# Nanobody substitutions against a STAS domain protein

Target, a STAS domain-containing protein from Candidatus Muproteobacteria: MDSVRAKRRAGETKLVLDSVLDVSRAQALYRTLDQALGQSAPIVMDGSRVERVDTAAVQMLAAFGRAAHERGLKLKWQAPSAALRQAVDLLGLGAMCGFEA

Starting nanobody (VHH): DVQLVESGGGLVQPGGSLRLSCAASGDISSILFMGWYRQAPGKQRELVATIFKNGVILYADSVKGRFTISRDNAKNTVYLQMNSLRPEDTAVYYCNALVLLPSGKPGNYWGQGTLVTVSS

Computed backbone of the complex, before any changes:
Amino acid sequence: MDSVRAKRRAGETKLVLDSVLDVSRAQALYRTLDQALGQSAPIVMDGSRVERVDTAAVQMLAAFGRAAHERGLKLKWQAPSAALRQAVDLLGLGAMCGFEA
Amino acid sequence: DVQLVESGGGLVQPGGSLRLSCAASGDISSILFMGWYRQAPGKQRELVATIFKNGVILYADSVKGRFTISRDNAKNTVYLQMNSLRPEDTAVYYCNALVLLPSGKPGNYWGQGTLVTVSS
Repeated sequence: MDSVRAKRRAGETKLVLDSVLDVSRAQALYRTLDQALGQSAPIVMDGSRVERVDTAAVQMLAAFGRAAHERGLKLKWQAPSAALRQAVDLLGLGAMCGFEA
Repeated sequence: DVQLVESGGGLVQPGGSLRLSCAASGDISSILFMGWYRQAPGKQRELVATIFKNGVILYADSVKGRFTISRDNAKNTVYLQMNSLRPEDTAVYYCNALVLLPSGKPGNYWGQGTLVTVSS
């Protein structure tokens, strides 16, 4: 459970991303994101710790952001790290992830 | 282990169509996503389209409305229907998949690439 941790409180789901988002933790990341989408509560993403991220993780985060938008779920990012922003921008997926400029 | 095999590339005139296929074979428990990247000469590899296990689909803005990704889960195969092709779509197209092995270990796999050339 090292790629993402989820906390549930009444009316909100907070997801805290770990420092390394790589293929070895991809199933855990996918499962946690998918479960958060199924709960219909507002979502807060804490990306402040992310130091390294691979293409699989970026695609999952982009798909998650798009799915949340399509379902009308409020999604807010808390402090996406520079490394996360750079990886997302290199793949052209920044708008899909829902980063605030 | 897992192999991704693309097919369907070729030479086509502007405005034409091609359909790419990518089949995943090997010892696979499940596929978390499967899709396509492309790389034109002198450019970085870029996402074209991806379809996720839960049905979410991503498209690059440059291909939206012209390309359609679909899948056949029984065959572990993804398809890319490319319509209204333009010279700027010329690239090597790579299949990409995130696969869960029976051991529970995930892997990010790439195919060898198939060339699509769009020219008059």

The site is a mostly helical face of the target, running from V23 to D34 and from T55 to A67, with L93 alongside. The nanobody meets it with all three CDRs and part of its framework. Residues are numbered sequentially along each chain, not by an antibody scheme, and every substitution is in the nanobody. All structures and effects here come from comparing computed models, and none is measured.

## 1. L32F

With L32F in CDR1, predicted binding is reduced relative to the starting design. The phenylalanine rests against target Q27 just as the leucine does, so the larger ring finds no new partner. Meanwhile the binder's L100 loses its own contact with Q27, which may account for the drop. L32 stays.

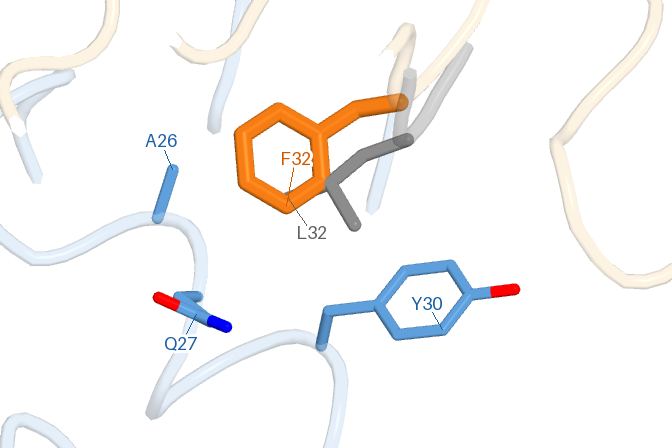
L32F beside target A26, Q27 and Y30, with the old side chain in gray, the new one in orange and target residues in blue. Each close-up shows one of several predicted models, with close polar atoms joined by dashes; the text counts only contacts that most of the models share.

## 2. L32I/F52G/N54S

L32I/F52G/N54S is far less likely to bind, by the model, which cannot place it reliably on the target. In the starting design, L32 touches target Q27, F52 covers target Q59, M60 and A63, and N54 hydrogen-bonds to target D34 and, through a backbone interaction, to Y30. Removing a ring and shortening a polar side chain could strip CDR2 of much of its hold, but the blame cannot be divided among the substitutions. None is kept.

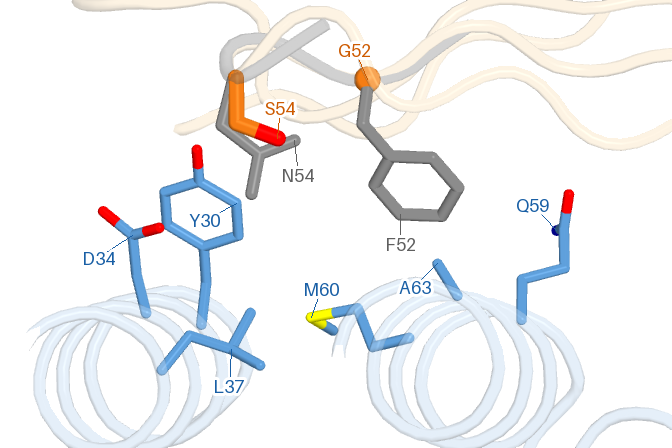
N54S and F52G, laid onto the earlier design's pose, near target Y30, D34, Q59, M60 and A63.

## 3. F33I

The predicted effect of F33I is strongly negative. The original CDR1 phenylalanine lies against target A56 and Q59, whereas the mutant has no dependable docked position. Isoleucine is also hydrophobic, so the inference is that this spot needs the ring's reach or flat shape as well. F33 stays.

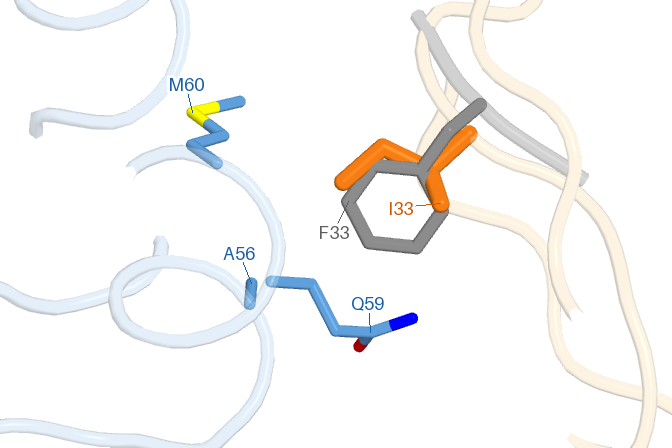
F33I with target A56, Q59 and M60.

## 4. N54Y/I57E/P106H

N54Y/I57E/P106H comes out far behind in the prediction. The substitutions replace the asparagine that bonds to target Y30 and D34, an isoleucine that only grazes target R66, and a CDR3 proline that sits on target V23 and S24. Glutamate near an arginine might look attractive, but the model settles on no clear complex, so the new side chains cannot be judged individually. The starting design remains the best design so far.

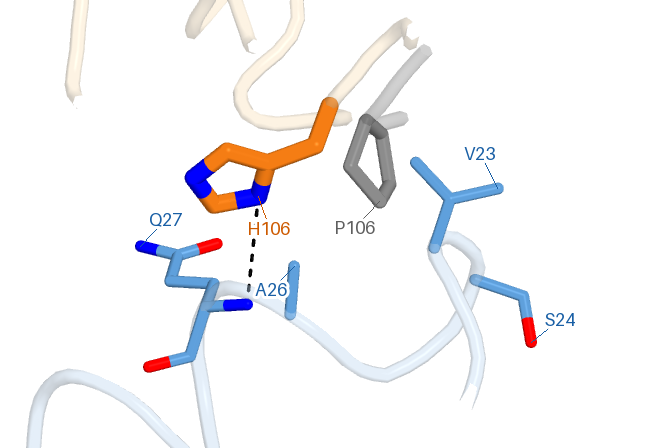
P106H with target V23, S24, A26 and Q27.

## 5. V56I

V56I, in CDR2, is expected to enhance affinity. Valine contacts target A63 and A67, and isoleucine keeps both while also reaching target F64. The small alanines probably leave room on the helix surface, which the extra methyl group fills without giving up valine's branched shape. This mutant becomes the best design so far.

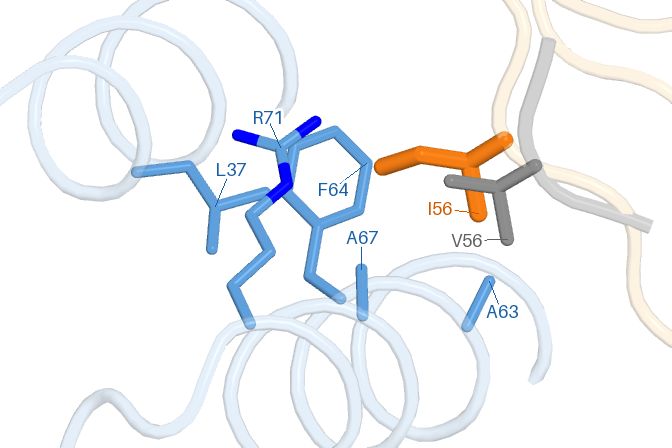
V56I among target L37, A63, F64, A67 and R71.

## 6. L100S/P106M/N108L

Adding L100S/P106M/N108L in CDR3 improves predicted binding. S100 gives up the leucine's contact with target Q27, but M106 now spans target V23 and Q27, where the proline touched V23 and S24. L108 trades a hydrogen bond to target T55 for nonpolar contact with T55 and A56.

Elsewhere in the binder, W110 comes against T55, and T50 fits more closely against target Q59 as F52 leaves it. Broader hydrophobic coverage plausibly outweighs the lost bond, though this mutant cannot show which substitution matters most. All three are carried forward.

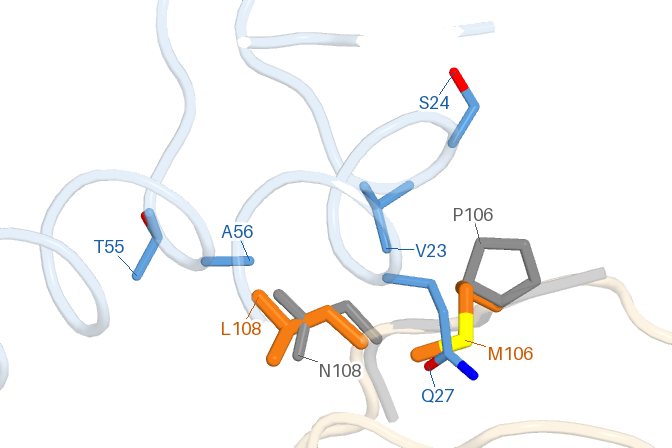
N108L and P106M with target V23, S24, Q27, T55 and A56.

## 7. L58R

L58R makes the design much less likely to bind, by the model. The CDR2 leucine nestles among target A62, A63, R66 and M96. Arginine keeps most of these neighbors but loses A62, and it brings a positive charge next to R66. Charge repulsion and a poorer fit to a largely nonpolar patch are the likely costs. L58 stays.

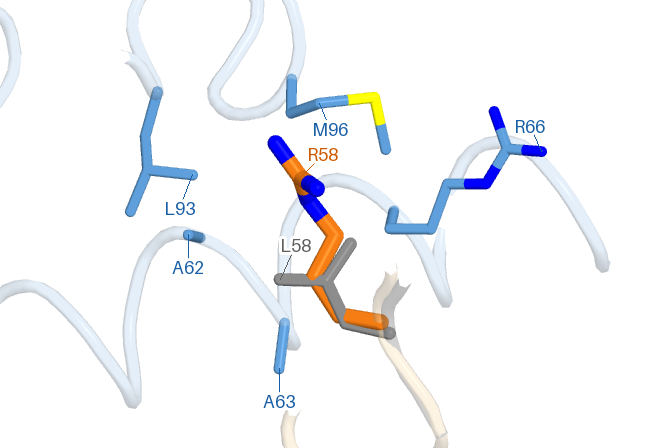
L58R with target A62, A63, R66, L93 and M96.

## 8. L32Y

L32Y comes out ahead in the prediction. In the best design so far, L32 touches both Q27 and Y30 of the target. Tyrosine preserves these contacts and adds a hydrogen bond to Q27. Since phenylalanine was unfavorable here in the starting design, the hydroxyl seems a better explanation than the ring alone. Y32 is carried forward.

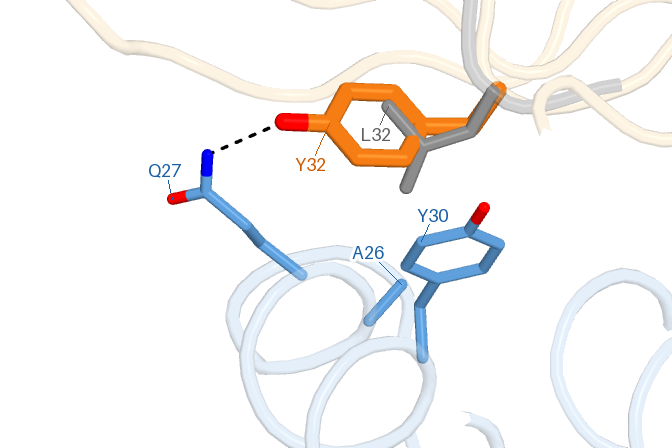
L32Y with target A26, Q27 and Y30.

## 9. L101S

With L101S, predicted binding is essentially unchanged. Neither side chain makes a lasting contact with the target, so swapping a hydrophobic residue for a small polar one at this CDR3 position has little to act on. The best design so far keeps L101.

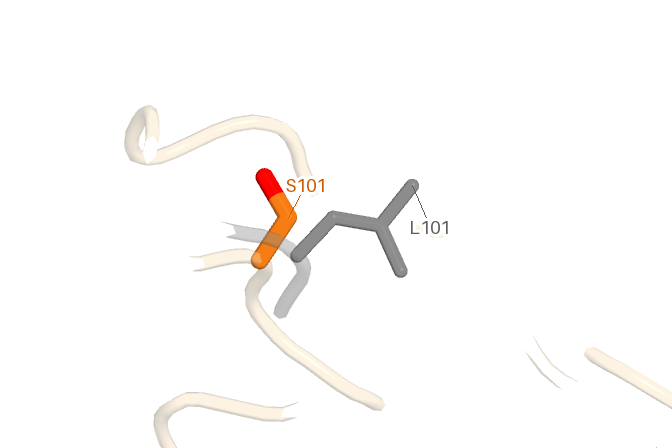
L101S, with no target residue close enough to be drawn.

## 10. F33T

F33T is expected to reduce affinity sharply. Threonine forms a hydrogen bond to target Q59 but loses the ring's close fit against A56 and Q59. The binder's Y37 and T50 also sit less snugly against Q59, and its F52 loses target F64. Together with F33I, this suggests that the ring supports the surrounding interface in a way smaller branched residues cannot, even with a new hydrogen bond. F33 is retained.

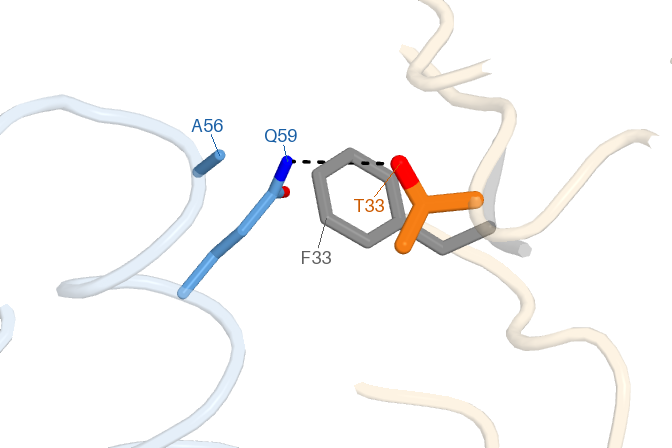
F33T with target A56 and Q59.

## 11. Y32F

The predicted effect of Y32F is negative. The ring still lies against target Q27 and Y30, but the hydrogen bond to Q27 is gone. Because the two residues differ only by a hydroxyl, this is the cleanest evidence that the polar group underlies tyrosine's modelled advantage. Y32 stays.

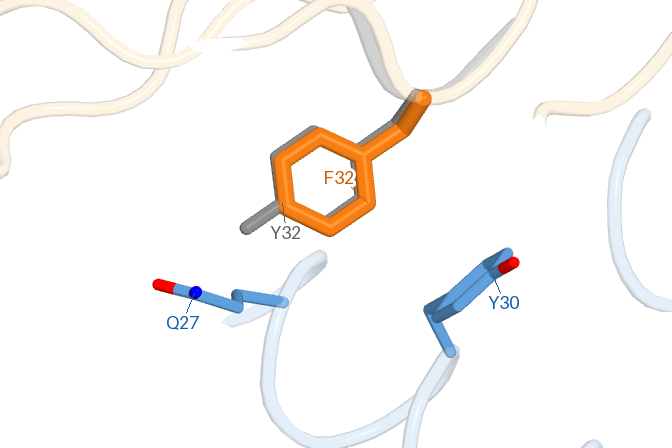
Y32F with target Q27 and Y30.

## 12. N96H

N96H, in CDR3, comes out behind in the prediction. Histidine hydrogen-bonds to target Q59 as asparagine does, but the neighbors shift. The binder's L108 loses target T55 and A56, and F52 replaces T50 in close packing against Q59. The bulkier ring may be keeping the bond at the expense of the fit around it. N96 stays.

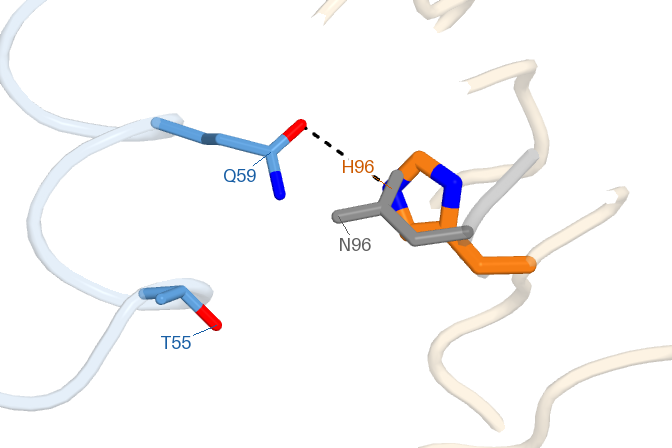
N96H with target T55 and Q59.

## 13. F52T

Predicted binding is reduced by F52T. In the best design so far, this phenylalanine bridges target Y30, M60, A63 and F64, whereas threonine only brushes Y30 and A63. The binder's N54 gains a hydrogen bond to Y30, apparently too little to make up for the uncovered hydrophobic surface. F52 is retained.

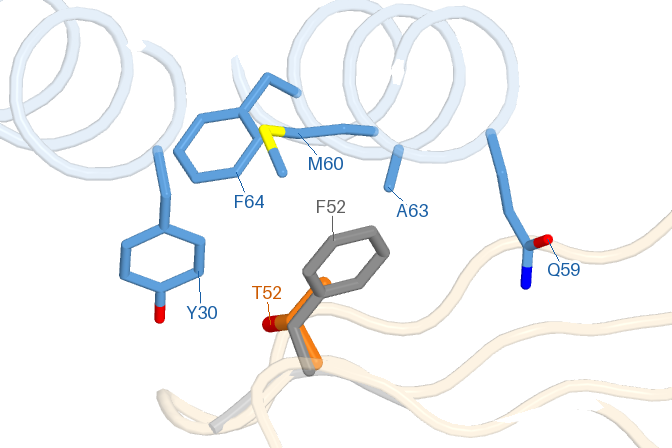
F52T with target Y30, Q59, M60, A63 and F64.

## 14. F33W/G35Y/N54R

F33W/G35Y/N54R is far less likely to bind, by the model, and yields no trustworthy arrangement of the two chains. Before the change, F33 lies on target A56 and Q59, G35 is at the edge of contact with Q59, and N54 bonds to target Y30 and D34. Two larger rings could crowd Q59, and arginine may be too long for the asparagine's place despite the nearby aspartate. Neither idea is tested separately, and none of the substitutions is kept.

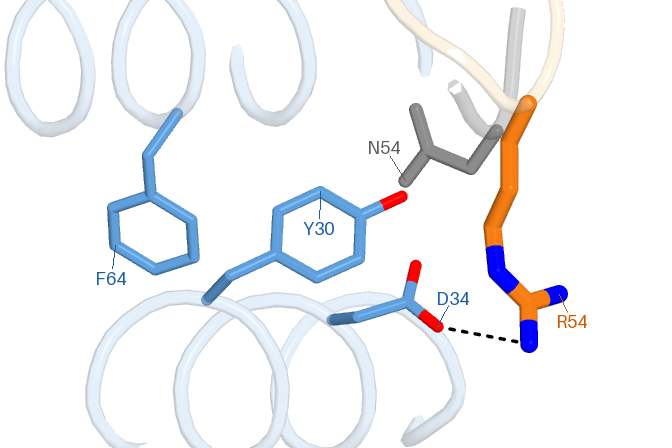
N54R with target Y30, D34 and F64.

## 15. M106P

M106P, which restores the starting residue, is expected to reduce affinity greatly. Methionine contacts target V23 and Q27. Proline touches S24 and Q27 but misses V23, and the binder's L108 loses target T55. This isolates one part of the earlier CDR3 change: in the present loop, the long, flexible methionine appears important for covering V23 and perhaps for letting L108 settle. M106 stays.

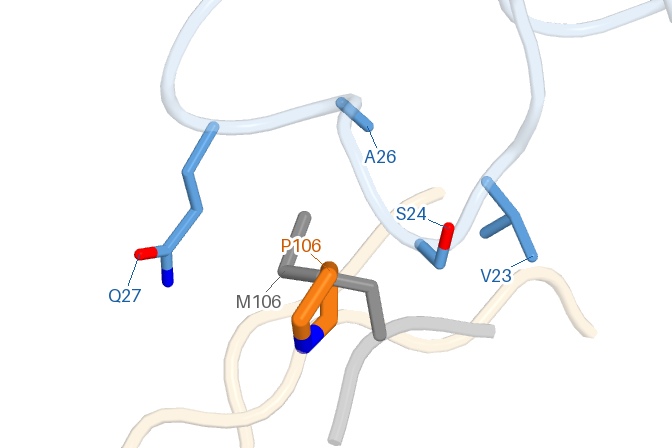
M106P with target V23, S24, A26 and Q27.

## 16. N96T

N96T has a strongly negative predicted effect. Threonine makes no stable contact with the target, so the hydrogen bond to target Q59 is lost. The binder's F52 shifts from target Y30 and F64 toward Q59, T50 loosens against Q59, and L98 picks up target V23. With threonine seemingly too short and histidine too bulky, asparagine looks the best matched of the three. N96 is retained.

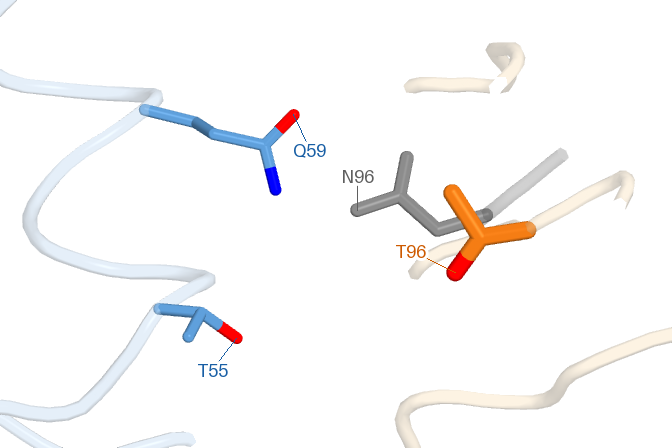
N96T with target T55 and Q59.

## The final design

The best design overall is mutant 8, which carries L32Y/V56I/L100S/P106M/N108L. It comes out far ahead of the starting design in the prediction, and its interface is modelled with confidence.

Final sequence: DVQLVESGGGLVQPGGSLRLSCAASGDISSIYFMGWYRQAPGKQRELVATIFKNGIILYADSVKGRFTISRDNAKNTVYLQMNSLRPEDTAVYYCNALVSLPSGKMGLYWGQGTLVTVSS

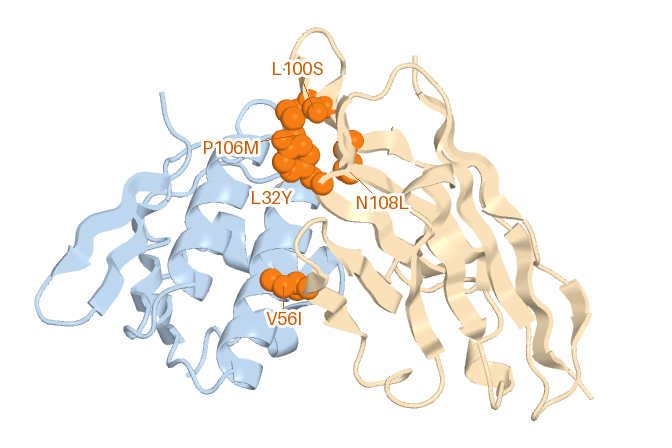
The whole final complex, with the target in pale blue, the binder in pale orange and side chains that differ from the start as orange spheres.

## What this target wants

The predictions favor a binder that surrounds target Q59 with well-fitted side chains. The binder's Y37, T50 and N96 hydrogen-bond to it, while F33 lies across it and target A56. Phenylalanine at 33 and asparagine at 96 outperform every replacement tried.

Around this center, the predictions favor hydrophobic coverage: an aromatic ring at 52 over target Y30, M60, A63 and F64, isoleucine at 56 reaching F64, leucine at 58 by A62 and M96, and methionine at 106 over V23. Position 32 does best with tyrosine, whose ring meets target Y30 and whose hydroxyl can bond to Q27.

Other contacts are less well tested. The binder's N54 bonds to target Y30 and D34, and its L108 covers T55 and A56, but neither position is changed alone. Framework residues Q44, L47 and W110 meet target D89 and L90, L93, and T55, respectively, and are never varied. Position 101 makes no steady contact and tolerates serine.

The predictions argue against small side chains at 33 or 52, arginine at 58 beside target R66, proline at 106 in the final loop, and threonine or histidine at 96. On this surface, a hydrogen bond appears to help when it adds to a close fit, and falls short when the surrounding packing is lost.